Researcher: The target is FlgN protein, from Bacteria. These are the starting sequences.

Target: MEQFFVGFETLAKLYGSLAEANMFFYRNHEDVDNFRNLIEQRAMVIEDTEVIFSELKSKFFDKFGEENITHANLIDFIYAVVEKIPETADYAKQVTDSLRELVETNKLVEKKVGSFQEKLKTEVGKVRQTSKSLTGYRQLETYGSCFINKIK

Starting binder: MSRADRLDRVVEELFEEVEELVRSGDPGREAEPIEETAELIYRWARTAMRFFALTEVADRRDRGDRR

Co-folded model of the target and the binder:
């Protein structure tokens, strides 16, 4: 089915674009603005991949009726497609190759994330030094809830 | 130590640092850059863990396919 070929090709290109974004960040000055731009770009591309994945799962279910596929992870899904449509095998490989490249470039970004983490620890230490006289406070409920909700 | 464990530790350490900052009672303006940086690191780590997990699935299938 042509939509599976196009969908896999598009996924591979989107994951490749994330790897390119990682490399751009890695090669440029490491500052918070560049890191924010990377994270926002990644979020947009990831959303696009989730839409494509959801659409392909819907089409697969409509065509083949396999109930267990609706809950499959991306990898199990693309190989289920290859099993039904063997001609998609090279396109499935493009997806997995692009994901591997993305993971390799994530390892490079991780090195710079370590620098941000060390800077964060230093800044927290500075704030603790200046705030010993607790003349003001943050409402723990508001501060903690907002932060935790974003990361949970 | 696995990559997943390393990423989990990054997240755990971020939680510990933010909790200490809140406990110290520092006003919000000084904390805002710290909060943003922690959020960015968390979002990066979470998605990095998701992609790594997918490649682990692919690797397991490659080994099973070879038999």

Modeller: All the structures and binding outcomes we discuss are computed by a model; none has been measured.

Researcher: The first trial is L21D, in the binder's helix 1. Is L21D deleterious to binding of the target?

Modeller: Yes, it is predicted to be deleterious, by a wide margin. Leu21 rests against the target's Val127. With Asp21 the model finds no placement it can trust, so no new contact can be described. A likely reason is that a charged side chain is a poor partner for valine. The starting design stays the best design so far.

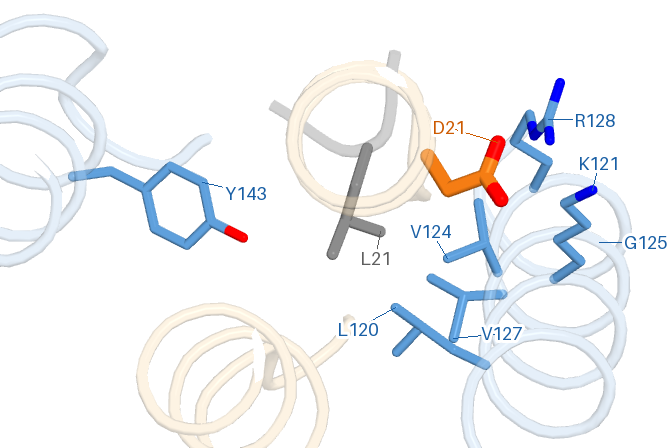
L21D laid onto the earlier design's pose, old side chain gray and new one orange, with target residues including Val127, Val124 and Leu120 in blue. These views use one predicted model apiece and draw its polar contacts as dashes; the description keeps to bonds found in a majority of the models.

Researcher: Next is V10F, also in helix 1. Does V10F weaken the interaction between the binder and the target?

Modeller: No, the interaction is predicted to be essentially unaffected. Val10 is only marginally in reach of the target's Gln117, while Phe10 lies firmly against it. The extra contact brings no predicted gain, perhaps because a polar glutamine offers an aromatic ring little hydrophobic surface. The edit is not carried forward.

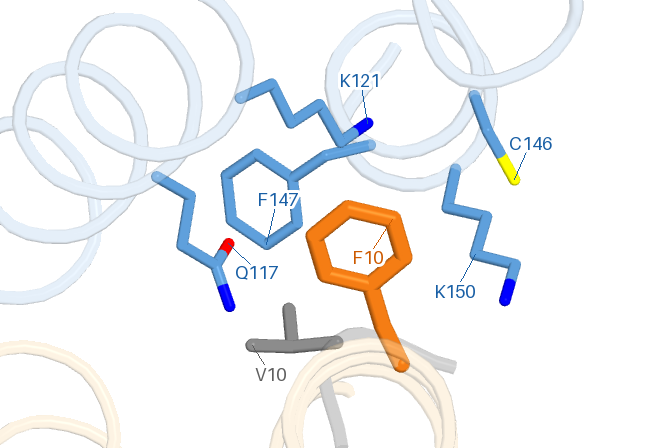
V10F, with the target's Gln117, Lys121, Cys146, Phe147 and Lys150.

Researcher: The next trial is R3Y, near the start of helix 1. Would the R3Y variant outcompete the best design so far for the target?

Modeller: Yes, plausibly it would, and the predicted gain is large. Arg3 lies along the target's Lys107 and forms a salt bridge with its Glu110. Tyr3 gives up that salt bridge but packs against both residues. One inference is that removing arginine's positive charge from beside Lys107 relieves a repulsion.

Other contacts shift too. Binder Arg6 now packs against Glu110, Val10's backbone hydrogen-bonds to Gln117, and Glu20 reaches Val124, while Glu17 loses its salt bridge with Arg128. R3Y is kept, and later edits build on it.

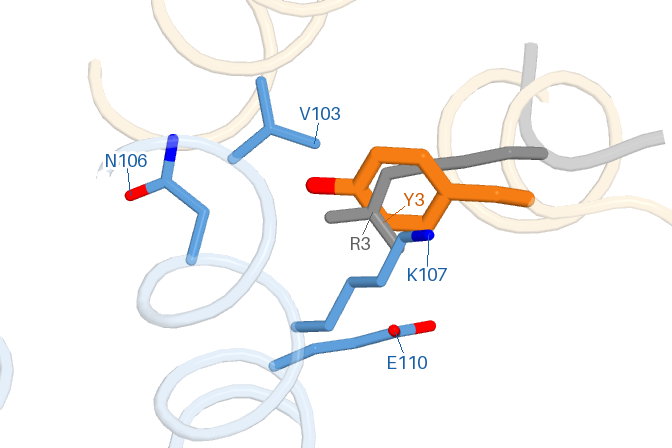
R3Y, with the target's Val103, Asn106, Lys107 and Glu110.

Researcher: Back to position 10, now with Tyr3 in place: V10E. Tell me whether V10E leaves the binder binding the target better or worse than the best design so far.

Modeller: Worse, and by a large predicted margin. Val10 packs against the target's Gln117 and hydrogen-bonds to it through its backbone. Glu10 loses both contacts and sits close to the target's Glu110. Two negative charges near each other would repel, which probably contributes. Phe10 brought no such charge and held level, though that was before R3Y.

Nearby, Glu13 loses its salt bridge with Lys121 and Arg6 its packing on Glu110, although Tyr3 gains a hydrogen bond to Glu110. Val10 stays.

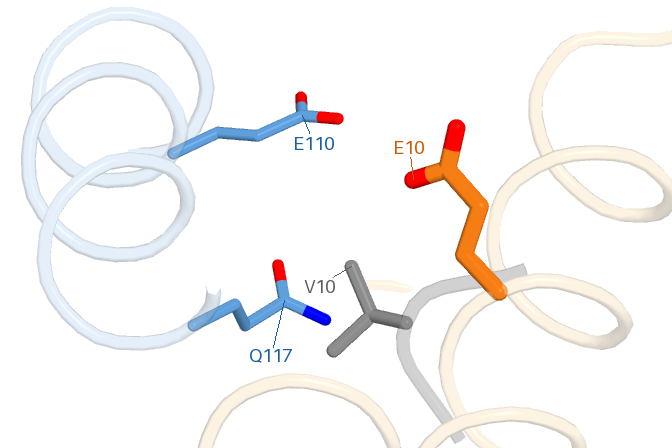
V10E, with the target's Glu110 and Gln117.

Researcher: Now helix 2, with F52A. True or false: the F52A variant would outperform the best design so far in binding the target.

Modeller: False, it is predicted to underperform, and badly. The residue's own contacts don't explain this, since Phe52 and Ala52 both come only marginally near the target's Val103. The changes lie elsewhere: Tyr3 shifts from Glu110 to Val103, Arg6 loses its packing on Glu110, and Val10's backbone loses its bond to Gln117. Perhaps the large phenylalanine supports the binder's own structure, but the contacts cannot confirm that. Phe52 is retained.

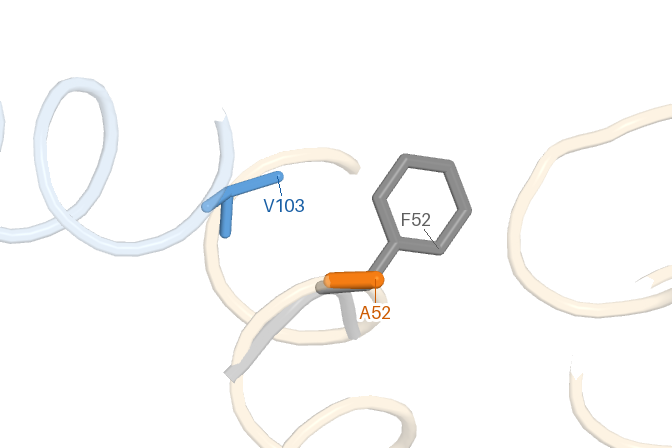
F52A, with the target's Val103.

Researcher: The next edit is D26I, in the loop between the two helices. Is D26I deleterious to binding of the target?

Modeller: No; it is predicted to be advantageous, by a plain margin. Asp26 only grazes the target's Ser131 and Arg138, whereas Ile26 packs against its Val127. A hydrophobic side chain plausibly suits that valine better than a charged one.

In helix 2, Glu35 also gains hydrogen bonds to Ser145 and to the backbone of Cys146. Against that, Thr37 loses its packing on Leu120, and Tyr42 its hydrogen bond to the backbone of Ile151. D26I joins R3Y in the best design so far.

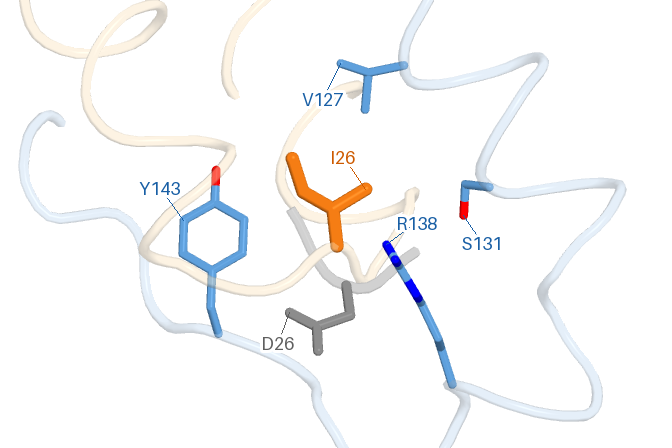
D26I, with the target's Val127, Ser131, Arg138 and Tyr143.

Researcher: Next comes V57R, towards the far end of helix 2. Does V57R weaken the interaction between the binder and the target?

Modeller: No, it is predicted to leave the interaction essentially unchanged. Val57 packs on the target's Ile75. Arg57 keeps that contact and adds a salt bridge with Asp76, and binder Asp62 gains a hydrogen bond to Tyr79. The charges match well, yet no gain is predicted; the contacts don't show why. Val57 stays.

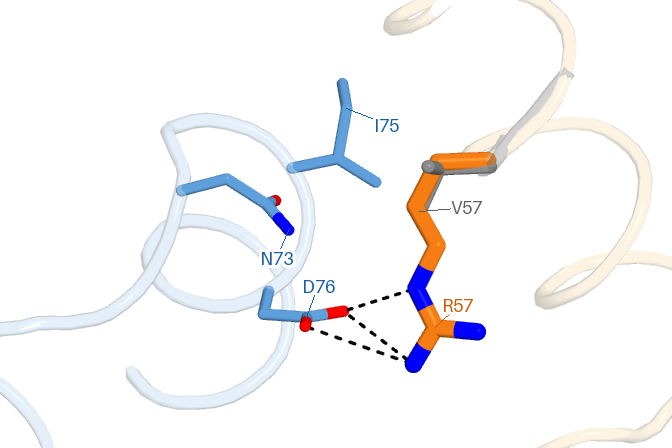
V57R, with the target's Asn73, Ile75 and Asp76.

Researcher: In helix 1 again, the edit is E19F. Would the E19F variant outcompete the best design so far for the target?

Modeller: No, plausibly it would lose, by a large predicted margin. Glu19 is only marginally near the target's Ile148, and Phe19 makes no lasting contact with the target at all. A large hydrophobic side chain without a partner there may be unfavorable. Neighbors lose contacts as well: Arg6 with Glu110, Val18 with Ile148 and Glu20 with Val124. Whether those losses cause the drop or merely accompany it is unclear. Glu19 remains.

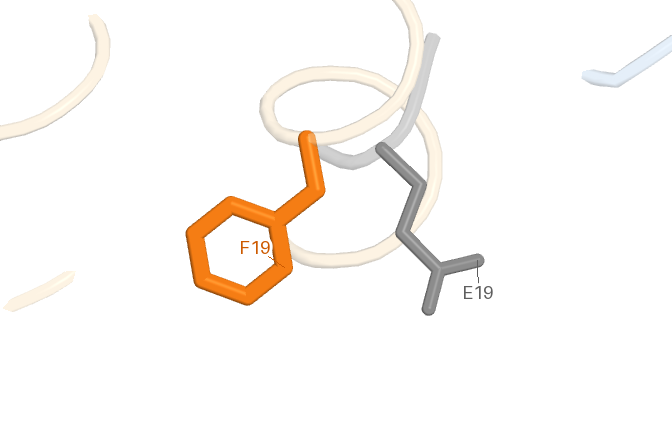
E19F, with the old binder laid onto the new pose and no target residue close enough to be drawn.

Researcher: Now A58D, in helix 2. Tell me whether A58D leaves the binder binding the target better or worse than the best design so far.

Modeller: Neither; predicted binding looks about equal. Ala58 packs on the target's Ile75 and Thr96. Asp58 keeps both contacts and adds a hydrogen bond to Tyr79 and a salt bridge with Arg100. However, binder Asp62 loses its own salt bridge with Arg100, so the new charge may largely replace an existing pairing. Ala58 is kept.

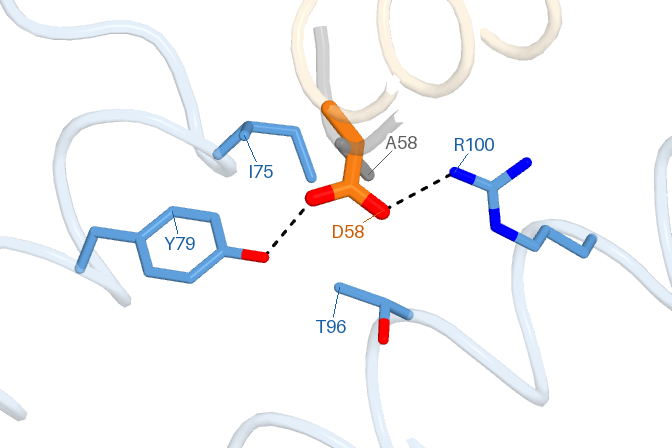
A58D, with the target's Ile75, Tyr79, Thr96 and Arg100.

Researcher: The next trial is L54P, also within helix 2. True or false: the L54P variant would outperform the best design so far in binding the target.

Modeller: False, it is predicted to underperform by a large margin. Leu54 packs against the target's Asn73, Leu74 and Ile75. With Pro54 the model gives no dependable placement, so its contacts are unknown. Proline tends to disrupt a helix, which is a plausible cause here. The edit is dropped.

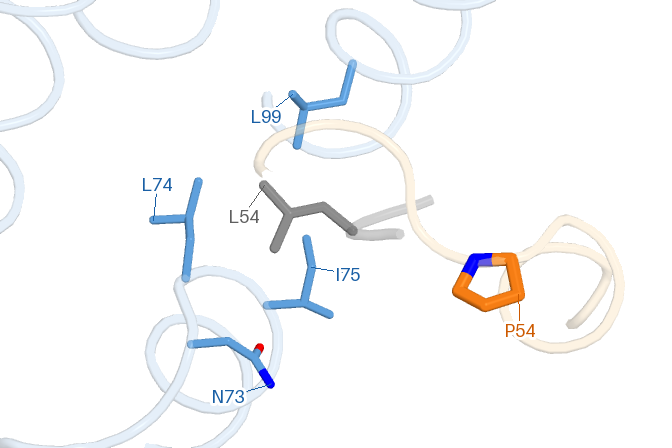
L54P laid onto the earlier design's pose, with the target's Asn73, Leu74, Ile75 and Leu99.

Researcher: Then L40Y, closer to the middle of helix 2. Is L40Y deleterious to binding of the target?

Modeller: Yes, the prediction is clearly deleterious, and the loss is large. Leu40 packs against the target's Phe35, Arg36 and Ile39. No trustworthy pose emerges for Tyr40. Tyrosine is bulkier and carries a polar hydroxyl, so it may not fit where leucine does. Leu40 stays.

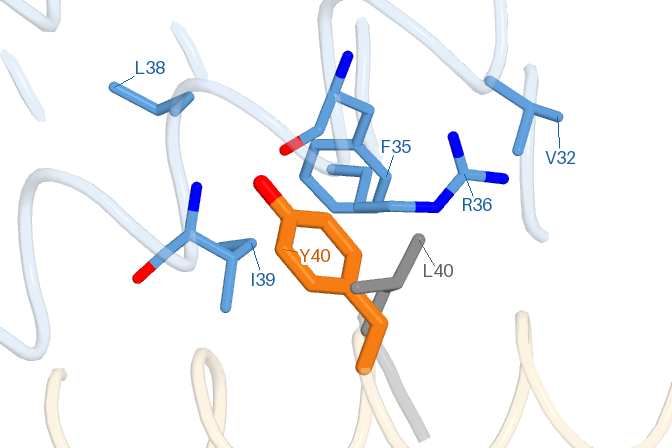
L40Y laid onto the earlier design's pose, with the target's Val32, Phe35, Arg36, Leu38 and Ile39.

Researcher: The edit after that is E36L, in the same helix. Does E36L weaken the interaction between the binder and the target?

Modeller: Yes, it is predicted to weaken the interaction greatly. Glu36 forms a salt bridge with the target's Arg36. Leucine has no charge to offer that arginine, which probably hurts. The model cannot place this variant reliably, so what Leu36 would touch is unknown. Glu36 stays.

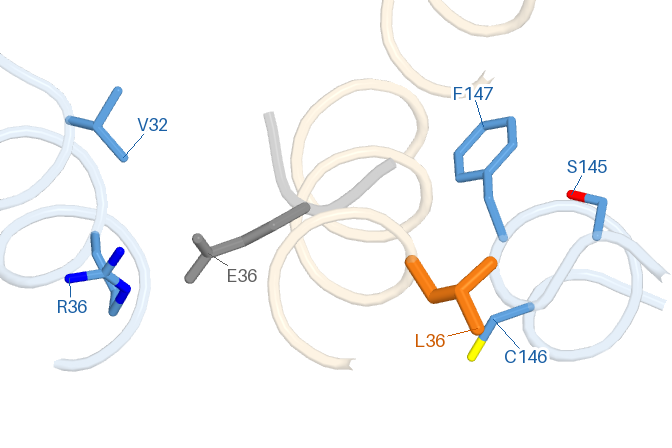
E36L laid onto the earlier design's pose, with the target's Val32, Arg36, Ser145, Cys146 and Phe147.

Researcher: One residue along is T37L. Would the T37L variant outcompete the best design so far for the target?

Modeller: Plausibly not; the two are predicted to be evenly matched. Thr37 is just within reach of the target's Val32 and Phe116, while Leu37 packs on Phe116, Lys119 and Leu120. Glu13 and Glu17 also gain contacts, with Gln117 and Leu120. In exchange, Val10's backbone loses its bond to Gln117, Ile34 its packing on Leu120, and Ile41 its packing on Phe35. Those losses may offset the gains. Thr37 is retained.

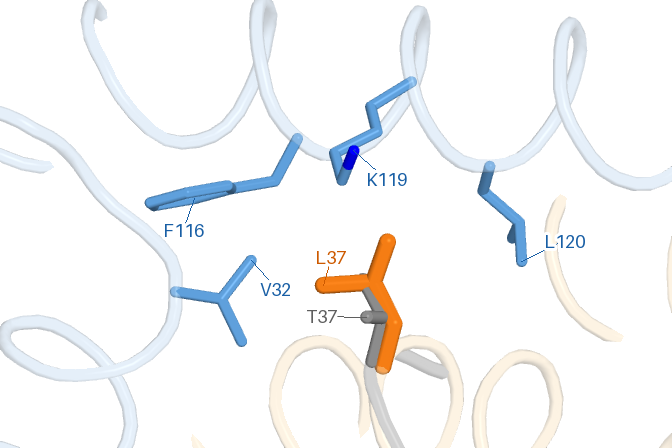
T37L, with the target's Val32, Phe116, Lys119 and Leu120.

Researcher: In helix 1, the next edit is E13R, a reversal of charge. Tell me whether E13R leaves the binder binding the target better or worse than the best design so far.

Modeller: Neither; the prediction is a near tie. Glu13 forms a salt bridge with the target's Lys121. Arg13 instead pairs with Glu118 and packs on Gln117. One salt bridge replaces another, which may be why little changes. Glu13 stays.

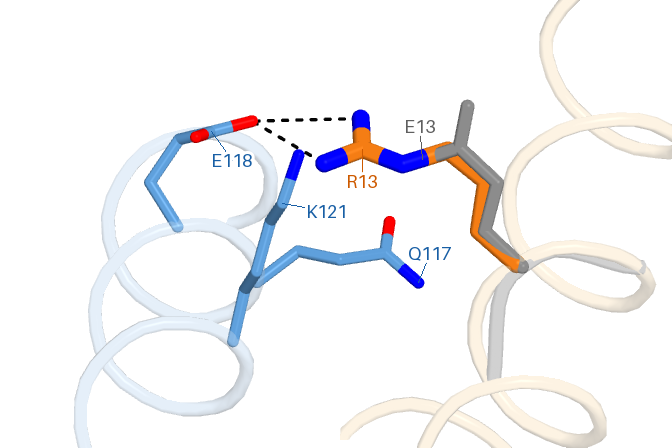
E13R, with the target's Gln117, Glu118 and Lys121.

Researcher: Next is I34L, near the start of helix 2. True or false: the I34L variant would outperform the best design so far in binding the target.

Modeller: False, the two are predicted to tie. Ile34 and Leu34 both pack against the target's Leu120 and Glu123. The side chains are similar in size and equally hydrophobic in character, so a small effect is reasonable. Leu21 loses its contact with Val127 and Ala38 its contact with Leu120, without a clear predicted cost. Ile34 is kept.

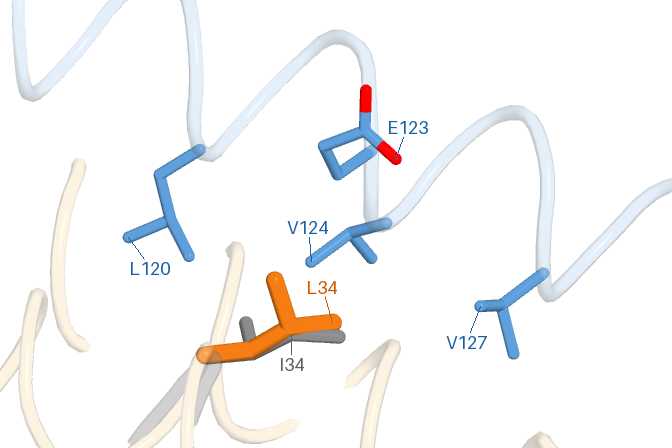
I34L, with the target's Leu120, Glu123, Val124 and Val127.

Researcher: Position 54 again, this time L54E. Is L54E deleterious to binding of the target?

Modeller: No, it is predicted to be neutral. Leu54's packing on the target's Asn73, Leu74 and Ile75 gives way to slight proximity between Glu54 and Tyr15, Leu74, Ile75 and Leu99. Asp62 gains a hydrogen bond to Tyr79, while Glu35 loses its packing on Phe147. Since losing leucine's packing is tolerated here, proline's effect on the helix looks the likelier problem in L54P. Leu54 stays.

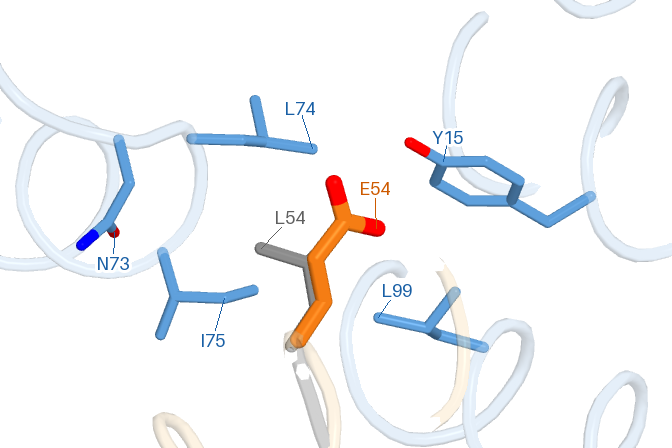
L54E, with the target's Tyr15, Asn73, Leu74, Ile75 and Leu99.

Researcher: Now F51I, in helix 2. Does F51I weaken the interaction between the binder and the target?

Modeller: No, the interaction is predicted to be essentially unaffected. Phe51 packs on the target's Tyr15, Leu18, Ile46, Leu99 and Leu102. The smaller Ile51 keeps only the two leucines at 99 and 102. Thr47 also loses its hydrogen bond to Arg42, but Trp44 gains packing on Arg42, Phe52 on Val103 and Glu39 on Phe147. These gains may compensate. Phe51 stays.

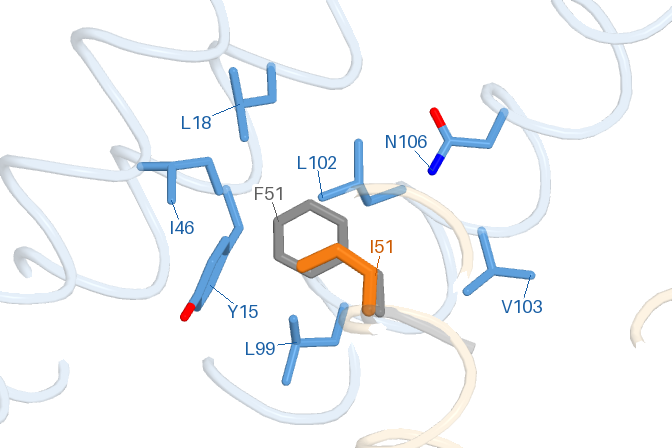
F51I, with the target's Tyr15, Leu18, Ile46, Leu99, Leu102, Val103 and Asn106.

Researcher: That was the last trial. Which design is best overall?

Modeller: The one carrying R3Y + D26I, predicted to bind far better than the starting design.

Final binder: MSYADRLDRVVEELFEEVEELVRSGIPGREAEPIEETAELIYRWARTAMRFFALTEVADRRDRGDRR

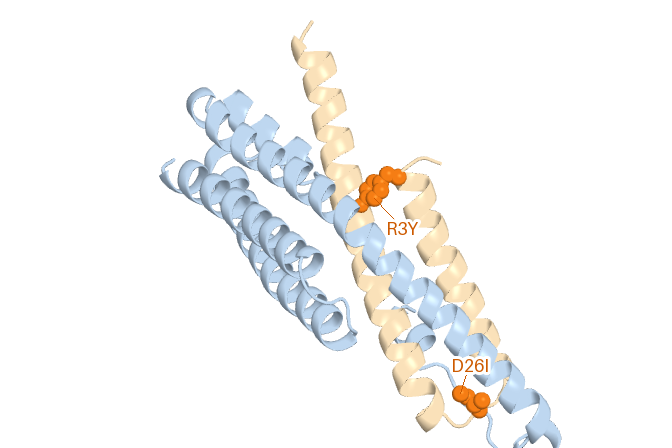
The whole final complex, target pale blue and binder pale orange, with the side chains that differ from the start as orange spheres.

Researcher: What does this target want from a binder?

Modeller: The predictions favor two helices that match hydrophobic side chains to hydrophobic patches and charges to opposite charges. In helix 1, position 3 favors tyrosine over arginine beside Lys107 and Glu110. Position 10 accepts valine or phenylalanine near Gln117, but glutamate near Glu110 is best avoided. Around Val127, leucine at 21 and isoleucine at 26 are favored over aspartate.

In helix 2, keep Leu40 against Phe35, Arg36 and Ile39, and keep Glu36 opposite Arg36. Position 34 takes isoleucine or leucine against Leu120. Phe52 matters despite its slight target contact, and Glu19 should not become phenylalanine; the contacts fully explain neither.

Other positions are more forgiving. Position 13 accepts either charge because each finds a partner, and 37, 51, 57 and 58 tolerate the single edits tried. Position 54 tolerates glutamate but not proline, so keep helix breakers out of there. More contacts alone do not guarantee a better prediction: V10F, V57R and T37L each add some at the edited residue without a predicted gain.